Tuning a minibinder against a DUF971 domain-containing protein

The target is a DUF971 domain-containing protein from an Ignavibacteria bacterium: MAPIQIKIKEKKYLYIKWQDSTESSVRLTSLRRICPCAMCSEERLKQGKDYIPIYNDDQVAVLNVKMVGYYGINVHWKDGHKLGIYEYDLLRRIAEQQR

The starting design is a 94-residue minibinder: SAEEERERIIEAVAKAAGVSKEEVLEKYEKIFGGPKDDPDPPLIAIALAREIAKEKGVSKSEAVKIARKLAEDLEFSEEEAKQAEYFILRGLRQ

Structure prediction before any mutation:
Amino acid sequence: MAPIQIKIKEKKYLYIKWQDSTESSVRLTSLRRICPCAMCSEERLKQGKDYIPIYNDDQVAVLNVKMVGYYGINVHWKDGHKLGIYEYDLLRRIAEQQR
Amino acid sequence: SAEEERERIIEAVAKAAGVSKEEVLEKYEKIFGGPKDDPDPPLIAIALAREIAKEKGVSKSEAVKIARKLAEDLEFSEEEAKQAEYFILRGLRQ
């Protein structure tokens, strides 16, 4: 199910309104922690299972969000990470876990 | 041009994955909807290759070969090449 609206709220949340009119908010720190790009995956592996990330401001600041058709979103983080595609099913699962 | 970039992507994915251009075009329309989609070209190619590799049920070694051929033919940066390998392999767990 694709969203009908996506925006960044308060520099803290990714807001999603879905086609069924339900709404989700995902903390940008949570979104960064699960970023599905190779660079973020390598960082998570280096830190191990018990790490608690301390992000600087650029790591959780979003420069751009682009919808990738019916597939997902691409997020360009201010620190230069820009290759992650979050599939819509992944976004829904994260949002449900936060609620 | 946008049309030339799209055709280059379709051809590169078809060649890397060993499928017809028709099959790649069908997947393109399903994922992005129409010829005016505007995601960055490397991400388009990677997503197409991932979905085709997943549908075909290729081995992990074949997925790496697909990712590397795609990166070579479309002249990916080092970061884009790593992403192609990572993202395509990640899709095989389905």
């Amino acid at each position: 199910m694709a969203p009908i609206q996506i925006k960044i709220k308060e520099k803290k949340y990714l807001y999603i309104k879905w086609q069924d009119s339900t709404e989700s908010s995902v903390r940008l720190t949570s979104l960064r922690r699960i970023c599905p790009c190779a660079m973020c995956s390598e960082e998570r592996l280096k830190q191990g299972k018990d790490y608690i990330p301390i992000y600087n401001d650029d790591q959780v600041a979003v420069l751009n969000v682009k919808m990738v058709g019916y597939y997902g979103i691409n997020v360009h983080w201010k620190d230069g990470h820009k290759l992650g595609i979050y599939e819509y099913d992944l976004l829904r699962r994260i949002a449900e876990q936060q609620r | 041009s946008a049309e030339e970039e799209r055709e280059r992507i379709i051809e590169a994915v078809a060649k890397a994955a060993g499928v017809s251009k028709e099959e790649v075009l069908e997947k393109y329309e399903k994922i992005f909807g129409g010829p005016k989609d505007d995601p960055d070209p490397p991400l388009i190619a990677i997503a197409l290759a991932r979905e085709i590799a997943k549908e075909k049920g290729v081995s992990k070694s074949e997925a790496v070969k697909i990712a590397r051929k795609l990166a070579e033919d479309l002249e990916f940066s080092e970061e884009e090449a790593k992403q192609a390998e990572y993202f395509i392999l990640r899709g095989l767990r389905q």

The target's site combines a strand-and-loop surface, bearing V68, Y71, L83 and I85 alongside the charged K66 and E87, with a loop and helix running from P36 to E42. The binder meets the first mainly with helices 2 and 3 and the loop between them, while helix 5 reaches both.

The structures and binding changes here are a computational model's predictions, not experimental observations. Each variant is made from, and compared with, the best design so far, called the working design.

1. How does binding shift, if at all, with R to K at binder position 90? Result: it is not predicted to shift. The arginine, on helix 5, only grazes target P36 and L90, and the lysine finds no lasting partner. Binder R50 picks up a hydrogen bond to target Y71, but the starting sequence remains the working design.

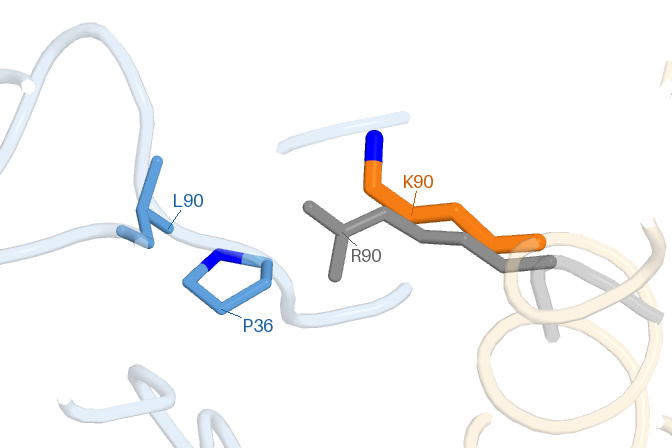
R to K at binder position 90, with the old side chain in gray, the new one in orange, and target P36 and L90 in blue. The close-ups each come from a single predicted structure, whose polar contacts are dashed; the description keeps to bonds found in a majority of the models.

2. How is the favourability of binding affected by R to N at position 50? Result: it is essentially unaffected in the model. This helix 3 residue trades a salt bridge with target E87 for a hydrogen bond to target Y71, while the binder's loop gains contacts with target M67 and Y70. The salt bridge seems replaceable, though R50 stays for this round.

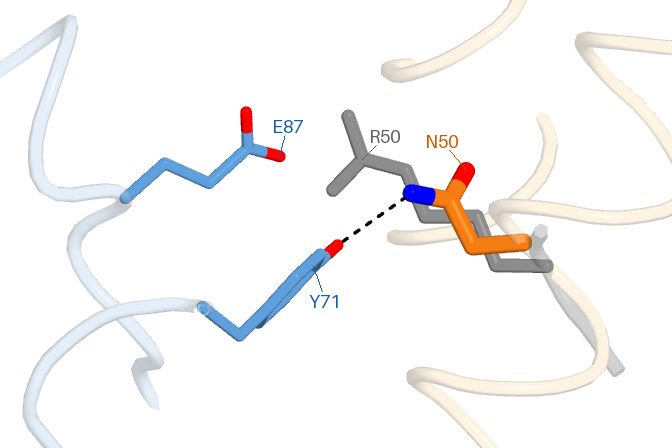
R to N at binder position 50, with target Y71 and E87.

3. What does K to L at position 30 do to the interaction with the target? Result: nothing notable; the predicted interaction holds. Either side chain on helix 2 merely brushes target Y70, so leucine probably has little surface to bury. A new hydrogen bond from binder D37 to the backbone of target M67 brings no evident benefit, and K30 stays.

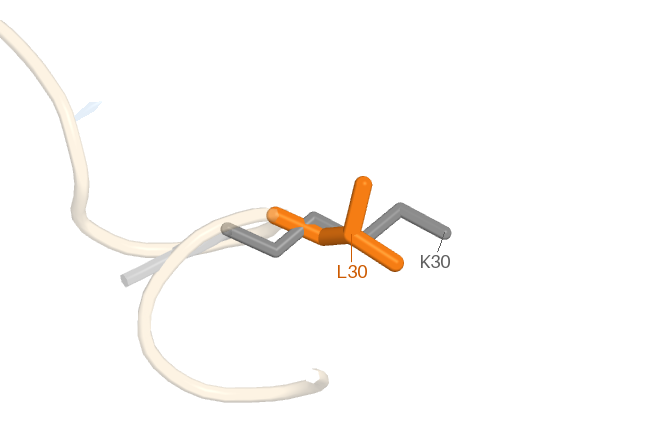
K to L at binder position 30, with no target residue near enough to draw.

4. How does binding shift with R to L at position 50 and Q to E at position 83? Result: predicted binding shifts upward, and this becomes the working design. L50 gives up the salt bridge to target E87 and rests against target Y71, an aromatic ring well suited to a nonpolar neighbour. On helix 5, E83 keeps glutamine's packing against target C37 and L83 and its hydrogen bond to the A38 backbone, but loses those to the P36 and L83 backbones. Nearby, binder K82 gains a salt bridge with target E42. Either replacement, or both, could be responsible.

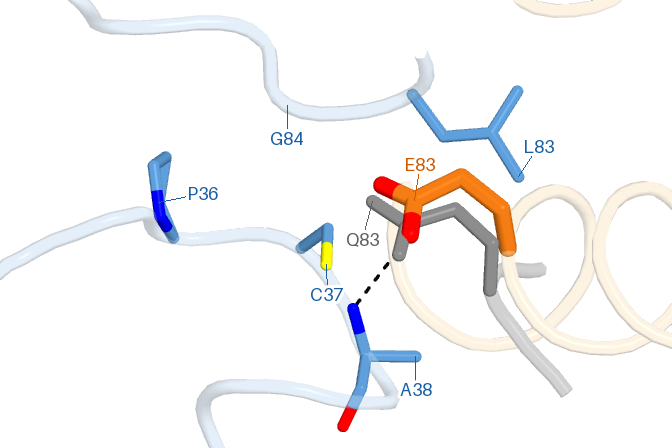
Q to E at binder position 83, with target P36, C37, A38, L83 and G84.

5. Does E to Q at position 79 affect how favourable binding is? Result: computed favourability is about the same. Both side chains lie against target M39 from helix 5. They are similar in shape, which suggests that this contact does not need the negative charge. The working design keeps E79.

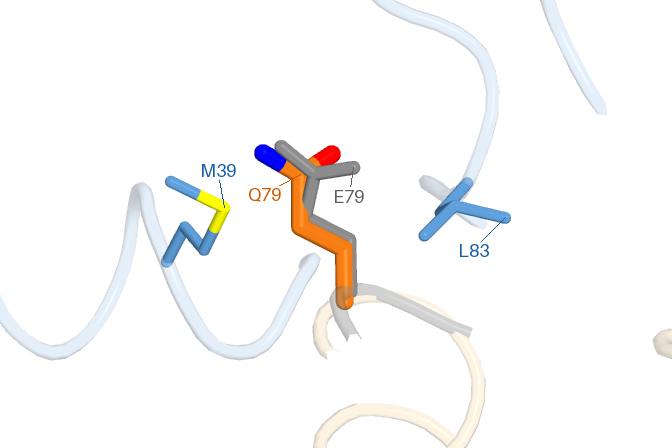
E to Q at binder position 79, with target M39 and L83.

6. What do D to N at position 37 and L to K at position 50 do to the interaction? Result: they are predicted to loosen it, and both are dropped. Loop residue 37 hardly reaches the target in either form. K50 exchanges leucine's packing for a hydrogen bond to target Y71 and a salt bridge with target E87, while helix 5 loses some packing against target A38 and M39. Polar contacts must repay the cost of shedding water, and these may not, though the pair leaves the cause open.

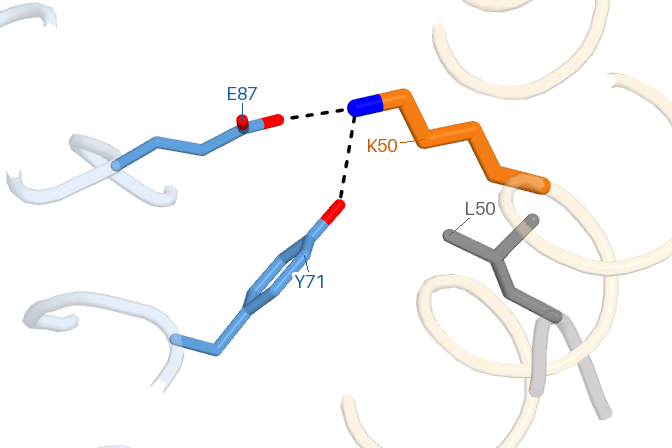
L to K at binder position 50, with target Y71 and E87.

7. Which way, if any, does binding shift with F to Q at position 32? Result: it shifts downward in the model. Phenylalanine on helix 2 covers target V68, whereas glutamine makes no persistent contact. New contacts appear elsewhere, including with target I4 and I6, but apparently cannot make up for the lost hydrophobic pairing. F32 stays.

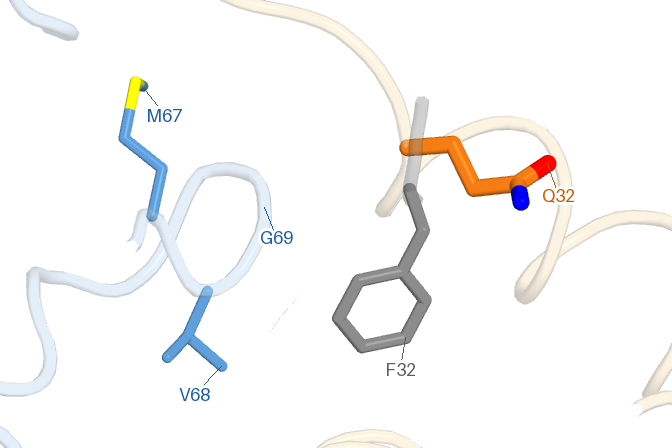
F to Q at binder position 32, with target M67, V68 and G69.

8. How is the favourability of binding affected by A to V at position 47? Result: it is predicted to go up, and V47 joins the working design. Both residues sit against target Y71 from helix 3, but the larger valine plausibly fills the space better. Binder I31 regains a backbone hydrogen bond with target Y70 that was lost in variant 4, binder F32 reaches target G69, and binder D40 hydrogen-bonds to target H76. Binder E51 loses its hydrogen bonds to target Y70 and Y71.

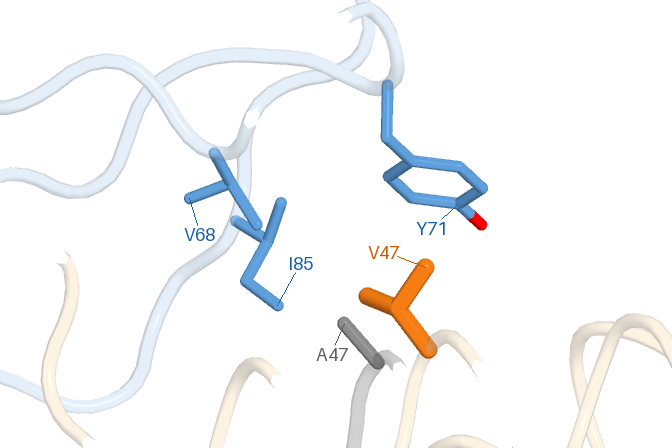
A to V at binder position 47, with target V68, Y71 and I85.

9. What happens to the interaction with I to L at position 31 and L to M at position 43? Result: the modelled interaction loosens, so neither is kept. On helix 2, residue 31 moves its backbone hydrogen bond from target Y70 to G69. On helix 3, methionine keeps contact with target I85 but leaves N74 for L83. The binder's loop also loses contacts with target V68 and H76, hinting that the pair disturbs how the binder sits.

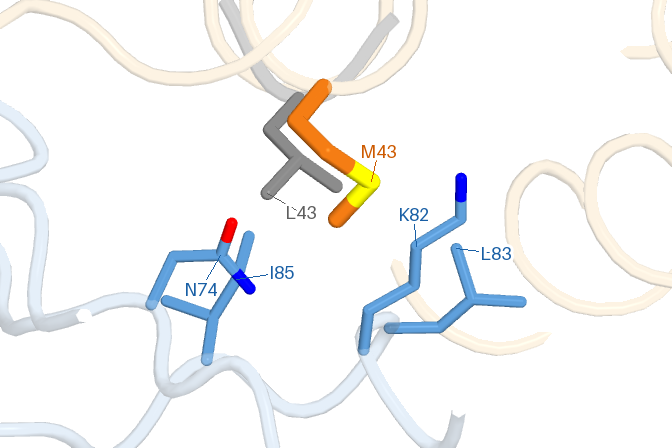
L to M at binder position 43, with target N74, K82, L83 and I85.

10. Does binding shift with D to W at position 38 and E to I at position 79? Result: it is computed to shift downward, and the working design stands. In the loop, tryptophan keeps the backbone hydrogen bond to target K66 and spreads over M67, V68 and G69. Isoleucine, however, scarcely reaches target M39, where glutamate packs, and binder D40 loses its bond to target H76. Those losses may outweigh the added surface, but neither replacement is tested alone.

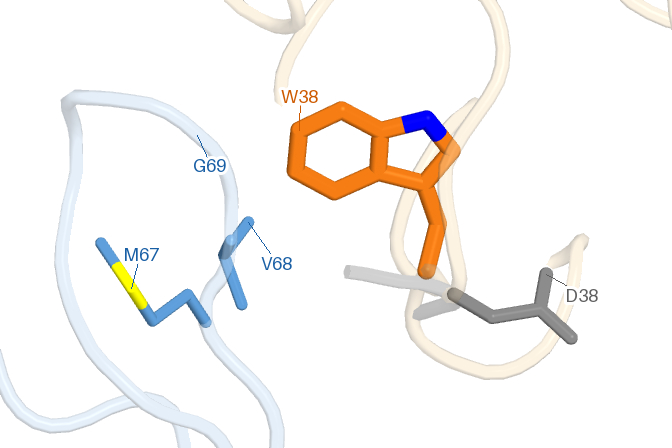
D to W at binder position 38, with target M67, V68 and G69.

11. How does the favourability of binding respond to F to Y at position 87? Result: it goes down in the prediction. Phenylalanine on helix 5 nestles against target Y71 and I85. Tyrosine hydrogen-bonds to the backbone of target L83 and I85 and still touches I85, but loses the Y71 packing. Accommodating the hydroxyl may draw the ring away from its aromatic partner. F87 stays.

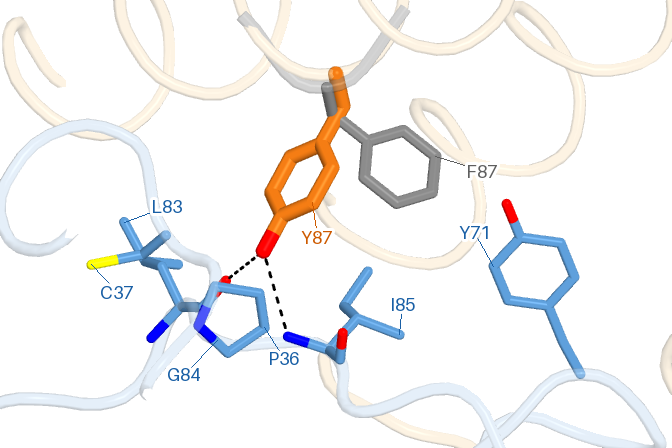
F to Y at binder position 87, with target residues including Y71, L83 and I85.

12. What does Y to H at position 86 do to the interaction? Result: it is predicted to tighten it, and H86 enters the working design. Tyrosine on helix 5 lies across target C37, A38 and S41 and hydrogen-bonds to S41. Histidine keeps the C37 and A38 packing and bonds instead to the backbone of target P36. The smaller ring seems well placed to offer an NH to that carbonyl.

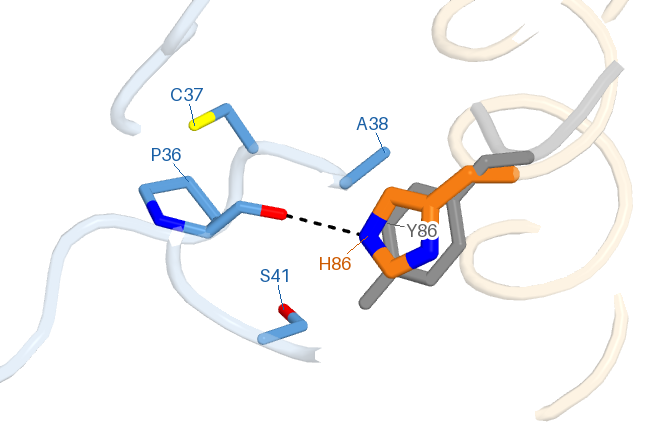
Y to H at binder position 86, with target P36, C37, A38 and S41.

13. How does binding shift, if at all, with P to A at position 39? Result: no real shift is predicted. Both loop residues touch target V68. Alanine, which has the backbone NH that proline lacks, adds a backbone hydrogen bond with target M67, but binder D37 and D38 lose their contacts with target M67 and K66. The changes may cancel, and P39 stays.

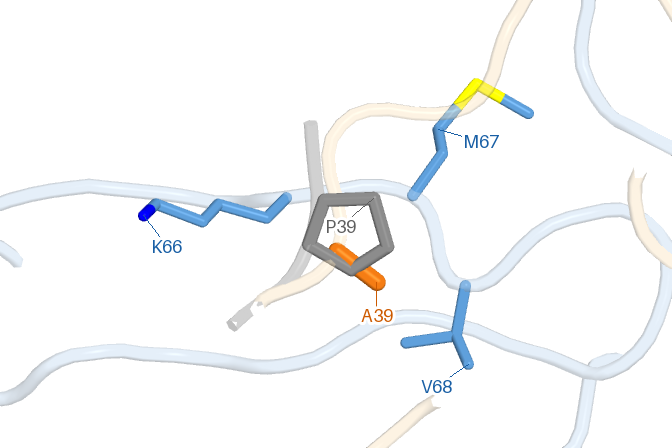
P to A at binder position 39, with target K66, M67 and V68.

14. How is the favourability of binding affected by K to L at position 36? Result: it is about the same in the model. Lysine in this loop has no regular target partner, while leucine lies against target M67, G69 and Y70, and binder R90 settles onto target P36. The contacts do not explain why this extra packing earns nothing. K36 stays.

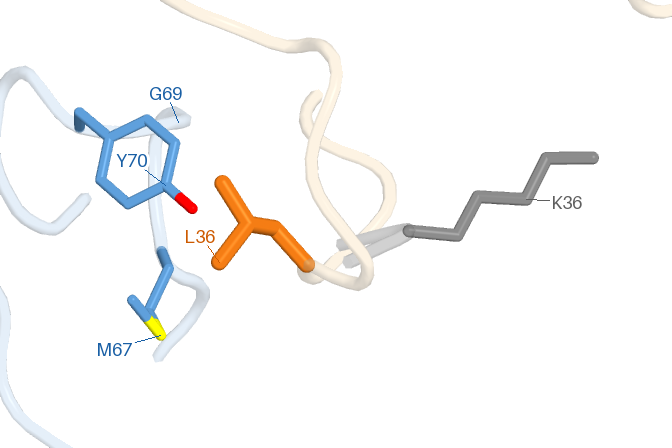
K to L at binder position 36, with target M67, G69 and Y70.

15. What does V to A at position 47 do to the interaction? Result: it loosens the predicted interaction, so V47 stays. Alanine still touches target Y71, but binder I31 loses its backbone bond with target Y70 and binder F32 leaves target G69, while binder E51 recovers its hydrogen bonds. This largely mirrors variant 8 and supports the idea that valine's bulk helps seat the neighbouring helix 2.

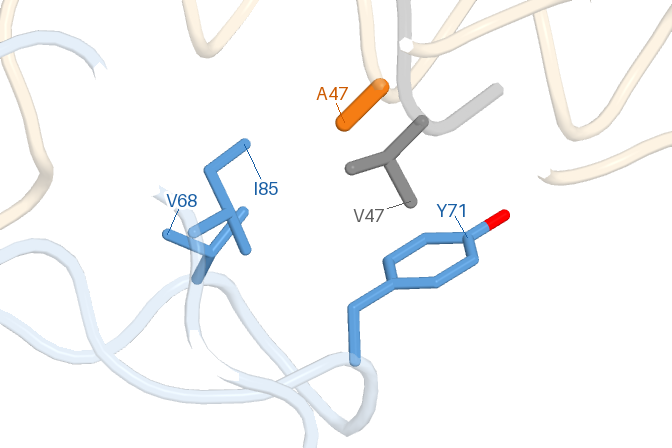
V to A at binder position 47, with target V68, Y71 and I85.

16. Does binding shift with D to G at position 37? Result: computed binding barely moves. Aspartate leans on target M67, and glycine, with no side chain, all but loses that contact. This bit of loop packing therefore appears to contribute little. The working design keeps D37.

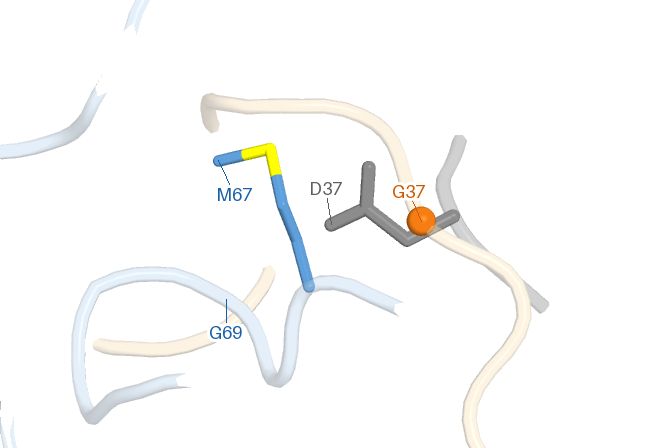
D to G at binder position 37, with target M67 and G69.

17. Does I to L at position 31 affect how favourable binding is? Result: predicted favourability is essentially unaffected, and I31 stays. Both residues hydrogen-bond to target Y70 backbone to backbone, a link either side chain can support. This points toward M43, or the combination, as the trouble in variant 9, although the working design has since gained H86.

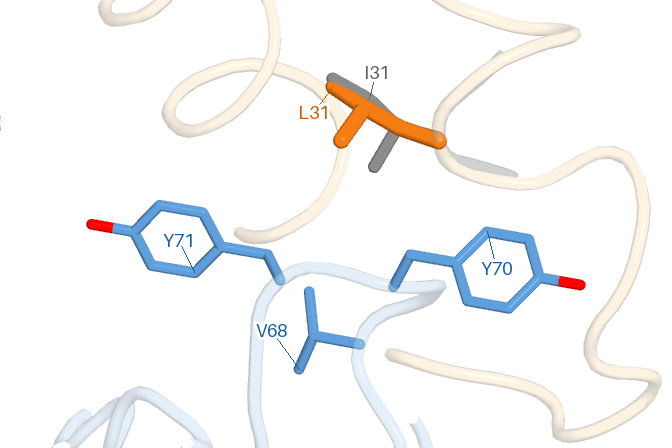
I to L at binder position 31, with target V68, Y70 and Y71.

18. What does R to K at position 90 do to the interaction in the current working design? Result: nothing notable; the modelled interaction holds. Both positively charged side chains only skim target P36. As in variant 1, the position looks peripheral, and R90 stays.

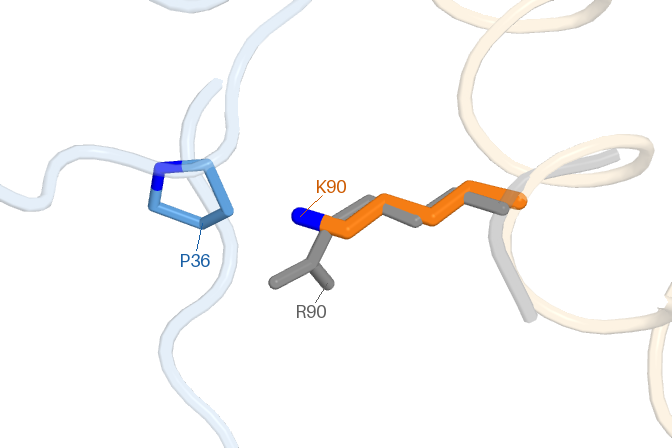
R to K at binder position 90, with target P36.

19. How does binding shift, if at all, with K to R at position 30? Result: it is not expected to shift. Arginine keeps lysine's charge and its glancing approach to target Y70. With leucine also neutral here, the side chain probably lies too far out to matter much. K30 stays.

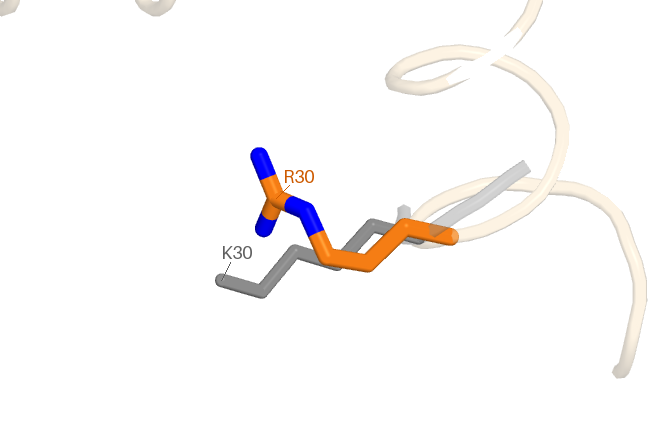
K to R at binder position 30, with no target residue near enough to draw.

The best design overall is variant 12, which is predicted to bind far better than the start. It carries A to V at position 47, R to L at position 50, Q to E at position 83 and Y to H at position 86.

Its sequence is: SAEEERERIIEAVAKAAGVSKEEVLEKYEKIFGGPKDDPDPPLIAIVLALEIAKEKGVSKSEAVKIARKLAEDLEFSEEEAKEAEHFILRGLRQ

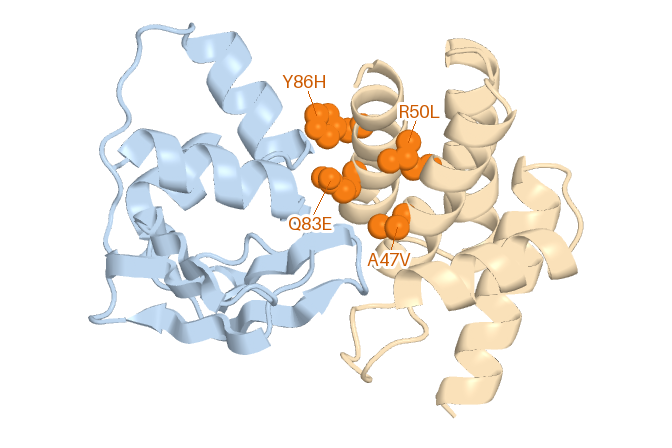
The final complex, with the target in pale blue, the binder in pale orange, and side chains that differ from the start as orange spheres.

So what does this target want from a binder? In the confidently modelled final interface, the predictions favour well-fitted nonpolar side chains over the target's strands: binder F32 on target V68 and G69, binder L43 on target N74 and I85, binder V47 on target Y71, and binder F87 on target Y71 and I85. Valine over alanine at position 47 has the firmest support, since the comparison holds in both directions.

Along the target's P36 to E42 stretch, the predictions favour histidine over tyrosine at binder position 86, where it bonds to the P36 backbone. Binder E83 packs beside it, though E83 and L50 are supported only as a pair. Other polar links include binder K82 with target E42, binder D40 with target K66 and H76, and the backbones of binder I31 and target Y70, although none is tested in isolation.

The predictions argue against glutamine at binder position 32, alanine at 47 and an added hydroxyl at 87, and against the pairs N37 with K50, L31 with M43, and W38 with I79. Binder positions 30, 31, 36, 37, 39, 79 and 90 tolerate the single replacements tried. Extra hydrogen bonds or hydrophobic loop contacts do not reliably improve predicted binding, so the model's preference is to preserve the close packing around target V68, Y71 and I85 first.